# Fitting a nanobody to the helices and strands of a NIPSNAP protein

The site on this NIPSNAP family protein from Roseibium posed a mixed chemical problem. Alanine-rich helical surface offered little to grip, while arginines, amides and aromatic rings nearby each called for a different kind of partner.

Target sequence: MLYDHRTYTCRPGTIKKHLKLYGEHGYDVQRKHLGQPVVYGAVESGNVNSYVHIWVYKDAADRAQRRAALGADPAWQAYLTKSADAAFLVSQVNQLMLPTAFFDPSET

Starting nanobody (VHH): QVQLQESGGGLVQAGGSLRLSCVASGRISSTDQFVWFRQAPGKERKFVAAIEYGLTAYAESVKGRFTISRDNAKNTVHLQMNSLKPEDTAVYYCHSLDSDDAPSYWGKGTQVTVSS

This is the structural model for those sequences.
Amino acid sequence: MLYDHRTYTCRPGTIKKHLKLYGEHGYDVQRKHLGQPVVYGAVESGNVNSYVHIWVYKDAADRAQRRAALGADPAWQAYLTKSADAAFLVSQVNQLMLPTAFFDPSET
Amino acid sequence: QVQLQESGGGLVQAGGSLRLSCVASGRISSTDQFVWFRQAPGKERKFVAAIEYGLTAYAESVKGRFTISRDNAKNTVHLQMNSLKPEDTAVYYCHSLDSDDAPSYWGKGTQVTVSS
């Protein structure tokens, strides 16, 4: 299993508008190709202009294939255009993670 | 906007080698994911290899024979193909995918033909 932990930051005052845009135009098509995210949450304390989403893949080849399919979907391309025009996002950071031997994701 | 141009395809005998190149132009992050896909006649496009930063991945059918690498200074991705087999015959496509909020791009492809 391969996890992709992503932290996105919005301009102050825009995160609710951005998440509304994503929820309406991006979430369904991203989930269609990448599957159900492990976590999708807005930061409640600390940097409250950011949100975290975590995706899971069988391995790096699975991740590459599913991301290529997502990128080719016209609905995703349409969301990307809307997001770029709105310019709410300031930064995107990710970390690829391997599960530890003691963690069983099926028990949560 | 990113444009991808593949080169290095051709005709080669089984057991031979080829080196494919994909040159990216435009604004490219060093963390962008690059993928080689291939499509044989009448078949679906299939994953060959990927590179993202320092992480590489290979299809099982090419492990140990193919090597993907990236030259960030030249915005170029290479696929070194050794011990080629007739079943490696396909059009090879370069694909670039950034993080969310960036479009993905495809090259036009380069033909690889492996004769027995």

All structures and binding outcomes here were computed, and none came from an assay. Numbering runs sequentially along each chain, without an antibody scheme. Each round mutated the best design so far, called the parent, and mutations always refer to the binder.

## CDR1 and the CDR3 loop

Round 1 combined Q33A and A102V, which were predicted to leave the binder less able to bind. In CDR1, Gln33 had rested against target Ala64 and hydrogen-bonded to Arg67, a bond alanine cannot make. The variant had no reliable pose, so this explanation remained tentative.

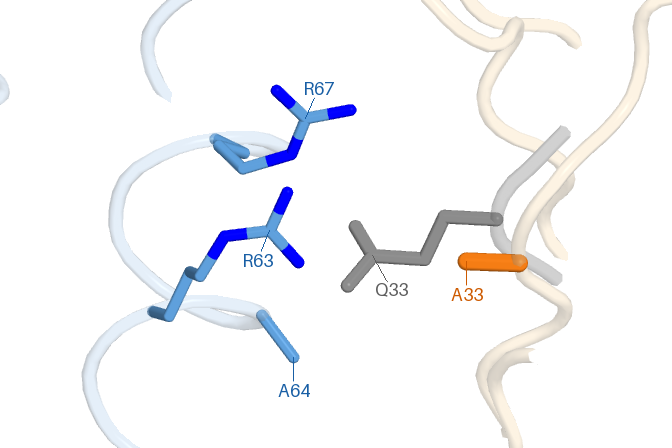
Q33A near target Arg63, Ala64 and Arg67, with the old side chain gray, the new one orange and target residues blue. In every panel, a dashed line is a polar contact in that particular model; the text follows the consensus of the predictions, so the two can differ.

With L97I, D100F, A102E and P103W in round 2, all in CDR3, engagement likely intensified a great deal. Ile97 still lay against target Arg67, while Phe100 gave up the aspartate's hydrogen bonds to Tyr8 and Gln30. Glu102 now bonded to Tyr8, and Trp103 covered Gln77 and Leu80, where proline had hardly reached. Pairing a polar anchor with a broad ring plausibly helped, and this became the parent.

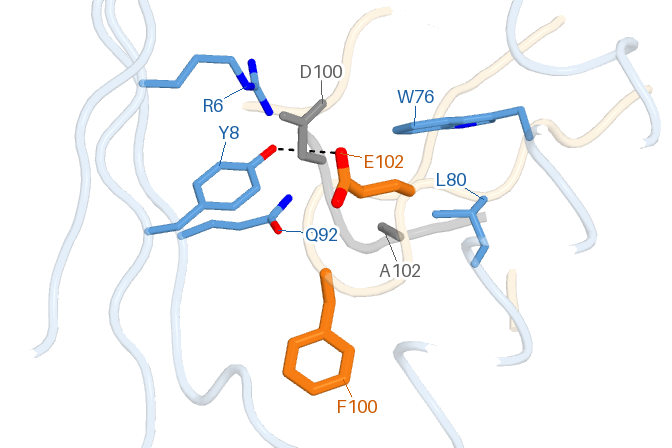
D100F and A102E among target Arg6, Tyr8, Trp76, Leu80 and Gln92, with the old binder laid onto the new pose.

For round 3's Q33L, E52D, E102I and W103P, expected binding was far weaker than the parent's. Asp52 preserved the salt bridge to target Arg63, but Leu33 could not hydrogen-bond to Arg67. Ile102 and Pro103 only grazed Leu80, suggesting that losing the Tyr8 bond and the ring's coverage was costly.

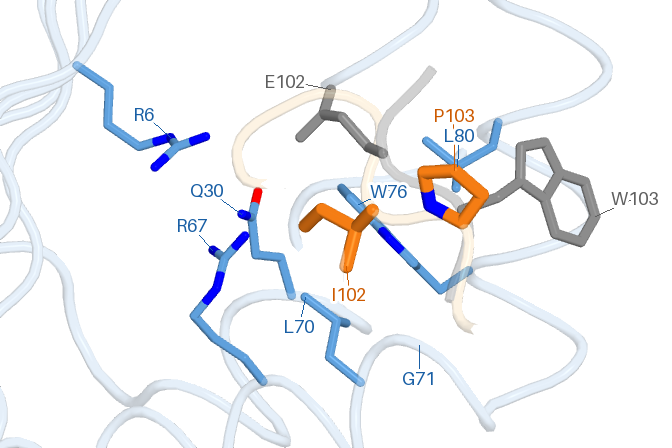
E102I and W103P near target Arg6, Gln30, Trp76 and Leu80.

## CDR2 and the arginines

The round 4 variant, with V35F, E52R, Y53P and W103H, was modelled to bind much less strongly. No dependable pose emerged. Possible causes included putting a positive charge where Glu52 had paired with target Arg63, and removing Tyr53's hydrogen bonds to Asn94.

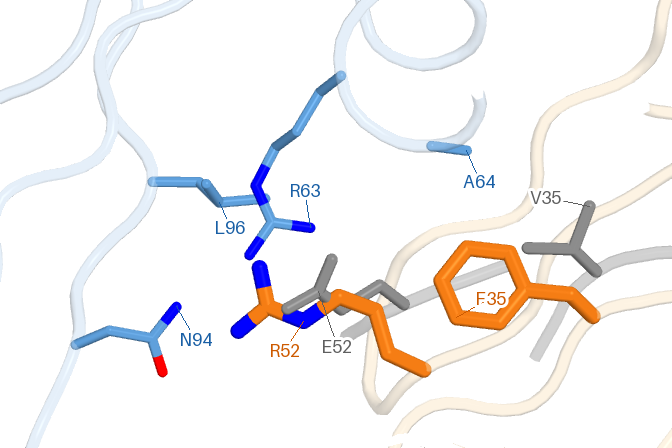
E52R and V35F beside target Arg63, Ala64, Asn94 and Leu96.

After E52R, Y53K, E102N and S104Y in round 5, the binder showed a loss in predicted affinity. Arg52 sat close to target Arg63 and Arg67, probably turning attraction into repulsion. Lys53 found no lasting partner, and Asn102 bonded to Gln92 instead of Tyr8. New contacts from Tyr104 to Leu80 and from binder Asp32 to Arg67 apparently did not compensate.

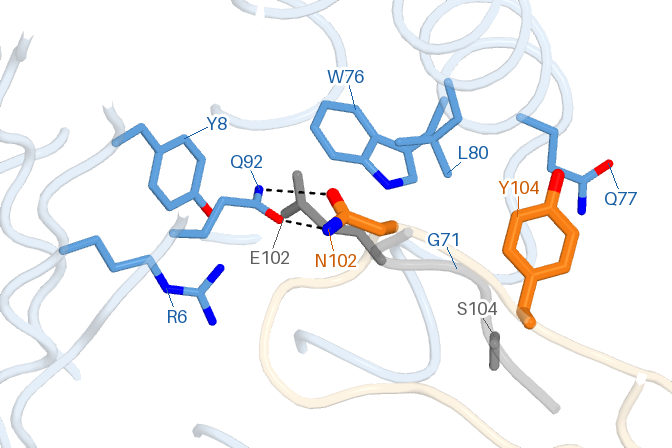
E102N and S104Y near target Tyr8, Gly71, Leu80 and Gln92.

## CDR3 along the target helices

Round 6's E102P and S104N were thought to leave the binder far less able to bind. Pro102 lay against target Trp76 and Leu80 but lost the Tyr8 hydrogen bond. Since Asn104 met Gly71 just as serine had, the missing glutamate was the likelier cause.

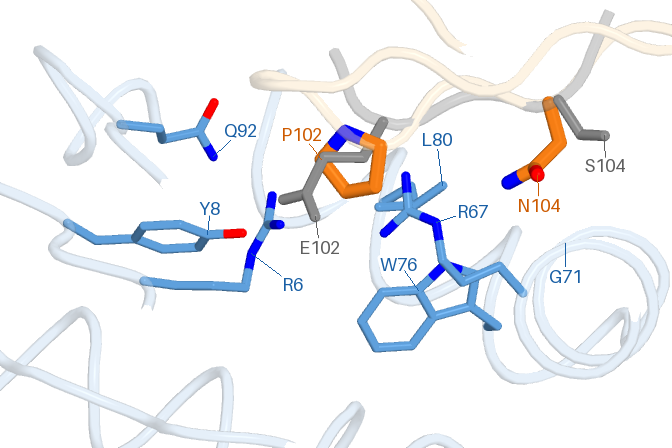
E102P and S104N near target Tyr8, Gly71, Trp76 and Leu80.

With A57L, H95F, S99D and S104N in round 7, engagement likely faded sharply. Leu57 and Phe95 kept their predecessors' contacts with target Ala60 and Ala68. Asp99 added a salt bridge to Arg6, and Asn104 a hydrogen bond to the Ala68 backbone. These seemingly helpful contacts did not explain the result.

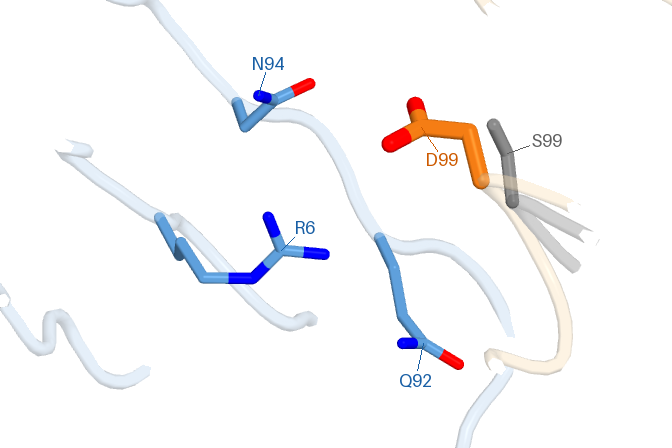
S99D beside target Arg6, Gln92 and Asn94.

For L55V, F100E, D101I and S104Y in round 8, expected binding fell far below the parent's. Tyr104 spread across target Gly71, Trp76 and Leu80, but binder Gln33 left Ala64 and Val55 lost a faint contact with Leu96. Glu100 and Ile101 stayed peripheral, and no single culprit stood out.

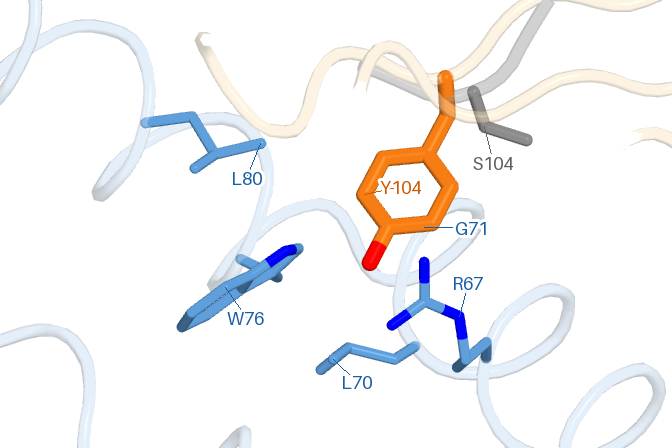
S104Y near target Gly71, Trp76 and Leu80.

Round 9 brought Y53F, I97P, W103F and S104T, and the variant was computed to bind much less strongly. Phe53 lacked the hydroxyl for bonding to target Asn94, and Phe103 offered a smaller ring to Gln77 and Leu80. Pro97 may have distorted CDR3 beside Arg67, but without a trustworthy pose this was conjecture.

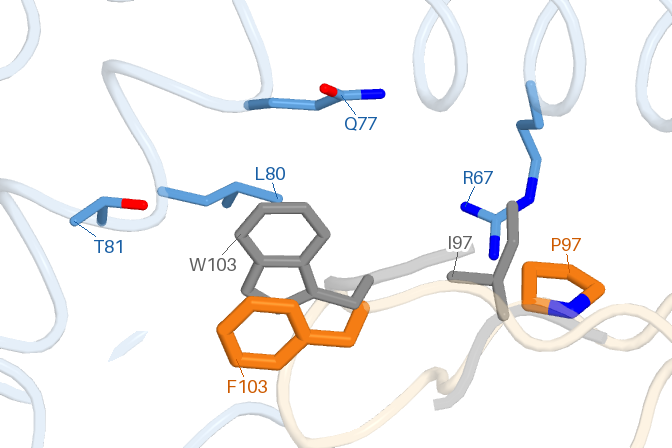
W103F and I97P near target Arg67, Gln77, Leu80 and Thr81.

After Q33A, L55I, D101F and S104Y in round 10, predicted affinity dropped steeply. Ala33 lost hold of target Ala64 and Arg67, while Ile55 and Phe101 offered little contact. Tyr104 again covered more helix, and Glu102 gained a salt bridge to Arg6, so added contacts alone were a poor guide.

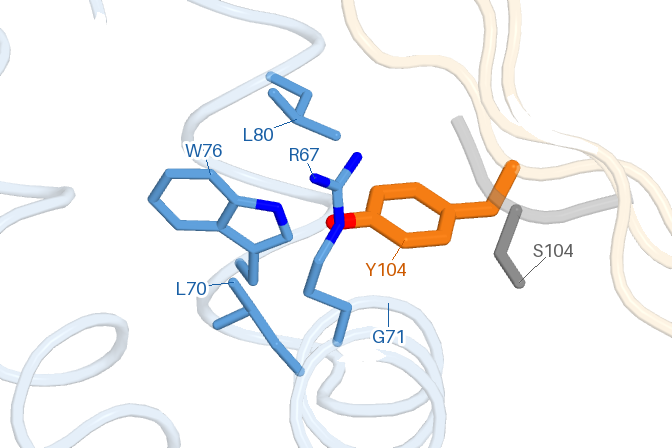
S104Y beside target Arg67, Gly71, Trp76 and Leu80.

## The alanine patch and the strands

Round 11's V35W and S99R were thought to leave the binder about as able to bind. Trp35 only brushed target Ala64, where valine had nestled, and Arg99 remained marginal. Binder Gln33 and Ala57 lost contacts, perhaps offset by framework Phe37 reaching Ala64 and by backbone bonds from Arg45 and Phe47 to Gln65. The parent was retained.

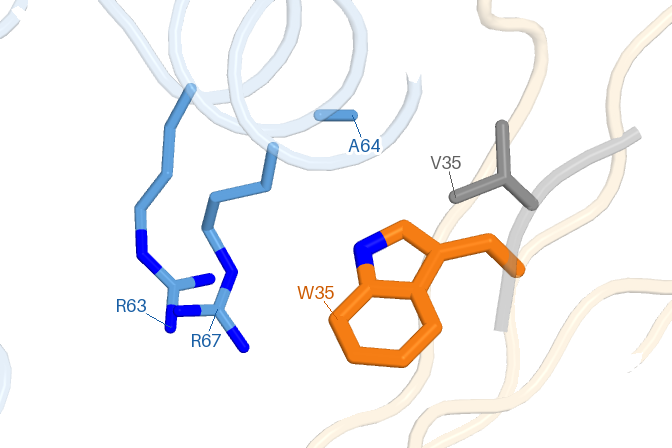
V35W beside target Arg63, Ala64 and Arg67.

With V35P, L55N, S99I and D101N in round 12, engagement likely weakened. Pro35 still met target Ala64, and Ile99 gained a backbone bond to Arg6 and contact with Asn94, while Asn55 and Asn101 added little. The contacts gave no clear reason, though proline may have strained the binder's strand.

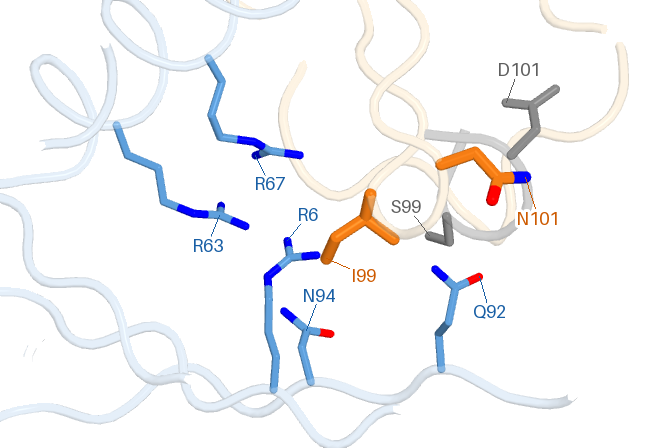
S99I and D101N near target Arg6, Gln92 and Asn94.

For Y53Q and S99N in round 13, expected binding was stronger than the parent's. Gln53 surrendered tyrosine's bonds to target Asn94. However, where serine had only skimmed Gln92, Asn99 hydrogen-bonded to its backbone and to Arg6, plausibly because an amide both donates and accepts. Framework Phe37 and Trp106 also gained contact with Ala64 and Ala68. Both mutations were carried forward.

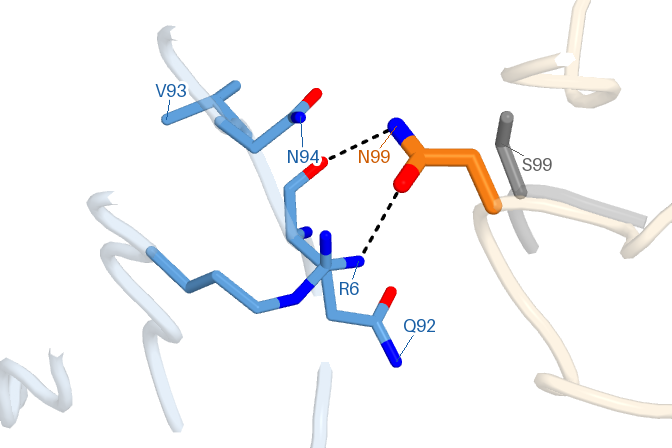
S99N beside target Arg6, Gln92, Val93 and Asn94.

The round 14 variant, with N99S, F100D, E102A and W103R, was modelled to bind far less strongly. The pose shifted, and binder Val35 and Phe37 left target Ala64. Ser99 and Asp100 made backbone bonds to Arg6, but Ala102 lost Tyr8, and Arg103 kept Leu80 without Gln77. The loop's placement seemed to depend on the replaced side chains collectively.

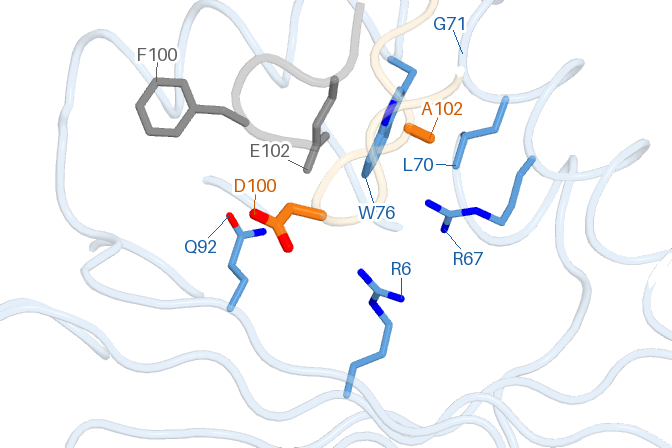
F100D and E102A near target Arg6, Leu70, Trp76 and Gln92, with the old binder laid onto the new pose.

## CDR2 and the front half of CDR3

After V35N, L55M, A57V and I97A in round 15, the binder showed a large loss in predicted affinity. Met55 and Val57 made fuller contact with target Leu96 and Ala60, but Asn35 and Ala97 largely withdrew from Ala64 and Arg67. Central nonpolar contact perhaps mattered more than gains at the rim.

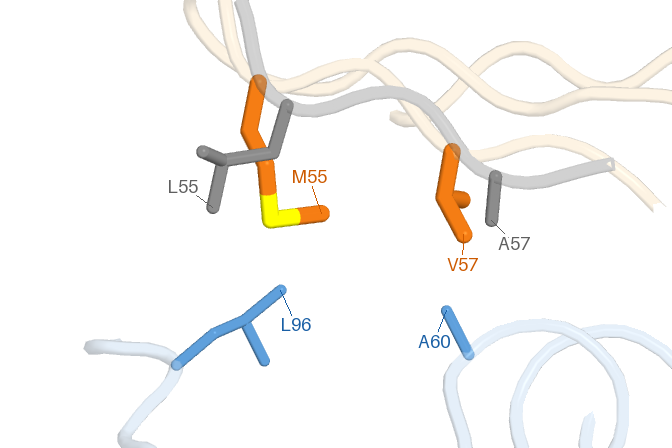
L55M and A57V beside target Ala60 and Leu96.

Round 16's Q33L, Q53A, F100Y and D101Y were predicted to leave the binder much less able to bind. Tyr100 reached target Ser91, while Ala53 and Tyr101 offered little. Leu33 forfeited the Arg67 bond, and binder Phe37 and Trp106 lost helix contacts, which may have outweighed the new ones.

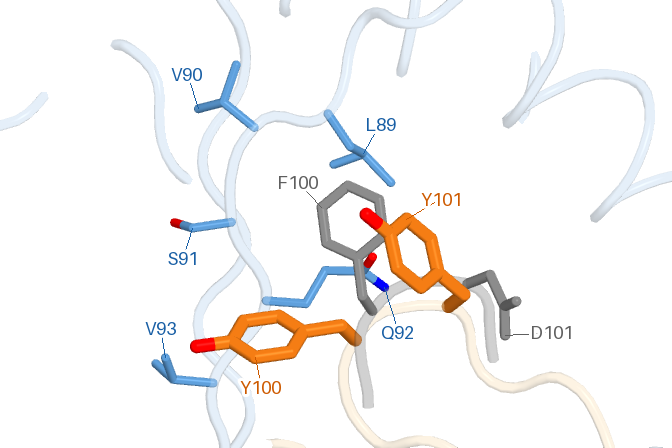
F100Y and D101Y along target Leu89, Val90, Ser91, Gln92 and Val93.

With Q53L, L55I, I97V and D101T in round 17, engagement likely intensified. Leu53 and Ile55 made no persistent target contact, and Thr101 stayed peripheral. The smaller Val97 still leaned on target Arg67, while Asn99 gained a bond to that arginine and a backbone bond to Arg6, and Phe100 settled against Gln92. The benefit may therefore have been indirect, through better seating of CDR3. These mutations were kept.

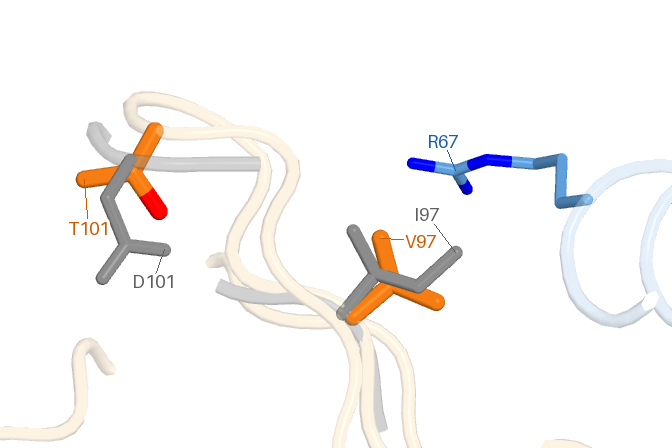
I97V and D101T with target Arg67.

## The whole interface

The round 17 design was the best overall, with a confidently modelled interface and far stronger predicted binding than the start. It carried Y53L, L55I, L97V, S99N, D100F, D101T, A102E and P103W.

Final sequence: QVQLQESGGGLVQAGGSLRLSCVASGRISSTDQFVWFRQAPGKERKFVAAIELGITAYAESVKGRFTISRDNAKNTVHLQMNSLKPEDTAVYYCHSVDNFTEWSYWGKGTQVTVSS

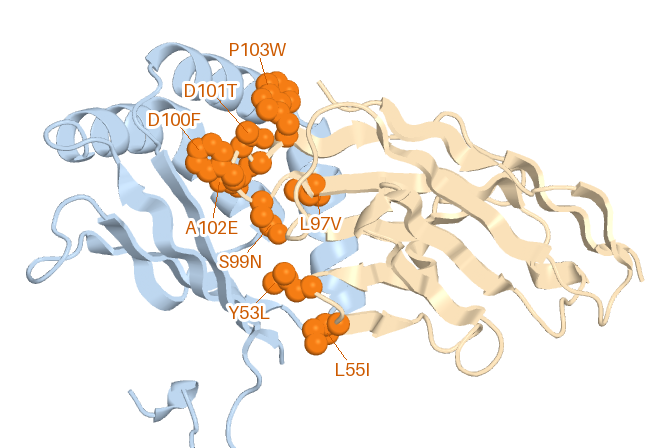
The final complex, with the target pale blue, the binder pale orange and side chains that differ from the start as orange spheres.

No mutation was tested alone, so the preferences for individual positions are inferences. Across target Ala61, Ala64, Gln65 and Ala68, the predictions favored a largely nonpolar cover from binder Val35, Phe37, Phe47, His95 and Trp106. Target Arg63 suited the acidic Glu52, while Arg67 suited an amide at binder position 33 and a branched aliphatic side chain at 97.

Along the target strands, the predictions favored Asn99 bonding to Arg6 and Phe100 lying across Leu89 to Gln92. They also favored Glu102 as a partner for target Tyr8, with the broad ring of Trp103 over Gln77 and Leu80. Binder positions 53, 55 and 101 needed little direct contact.

The predictions argued against a positive charge at binder position 52, proline or alanine at 97, and replacing Glu102 or Trp103. Every variant that enlarged Ser104 also fared worse, even when the new side chain touched more of the target.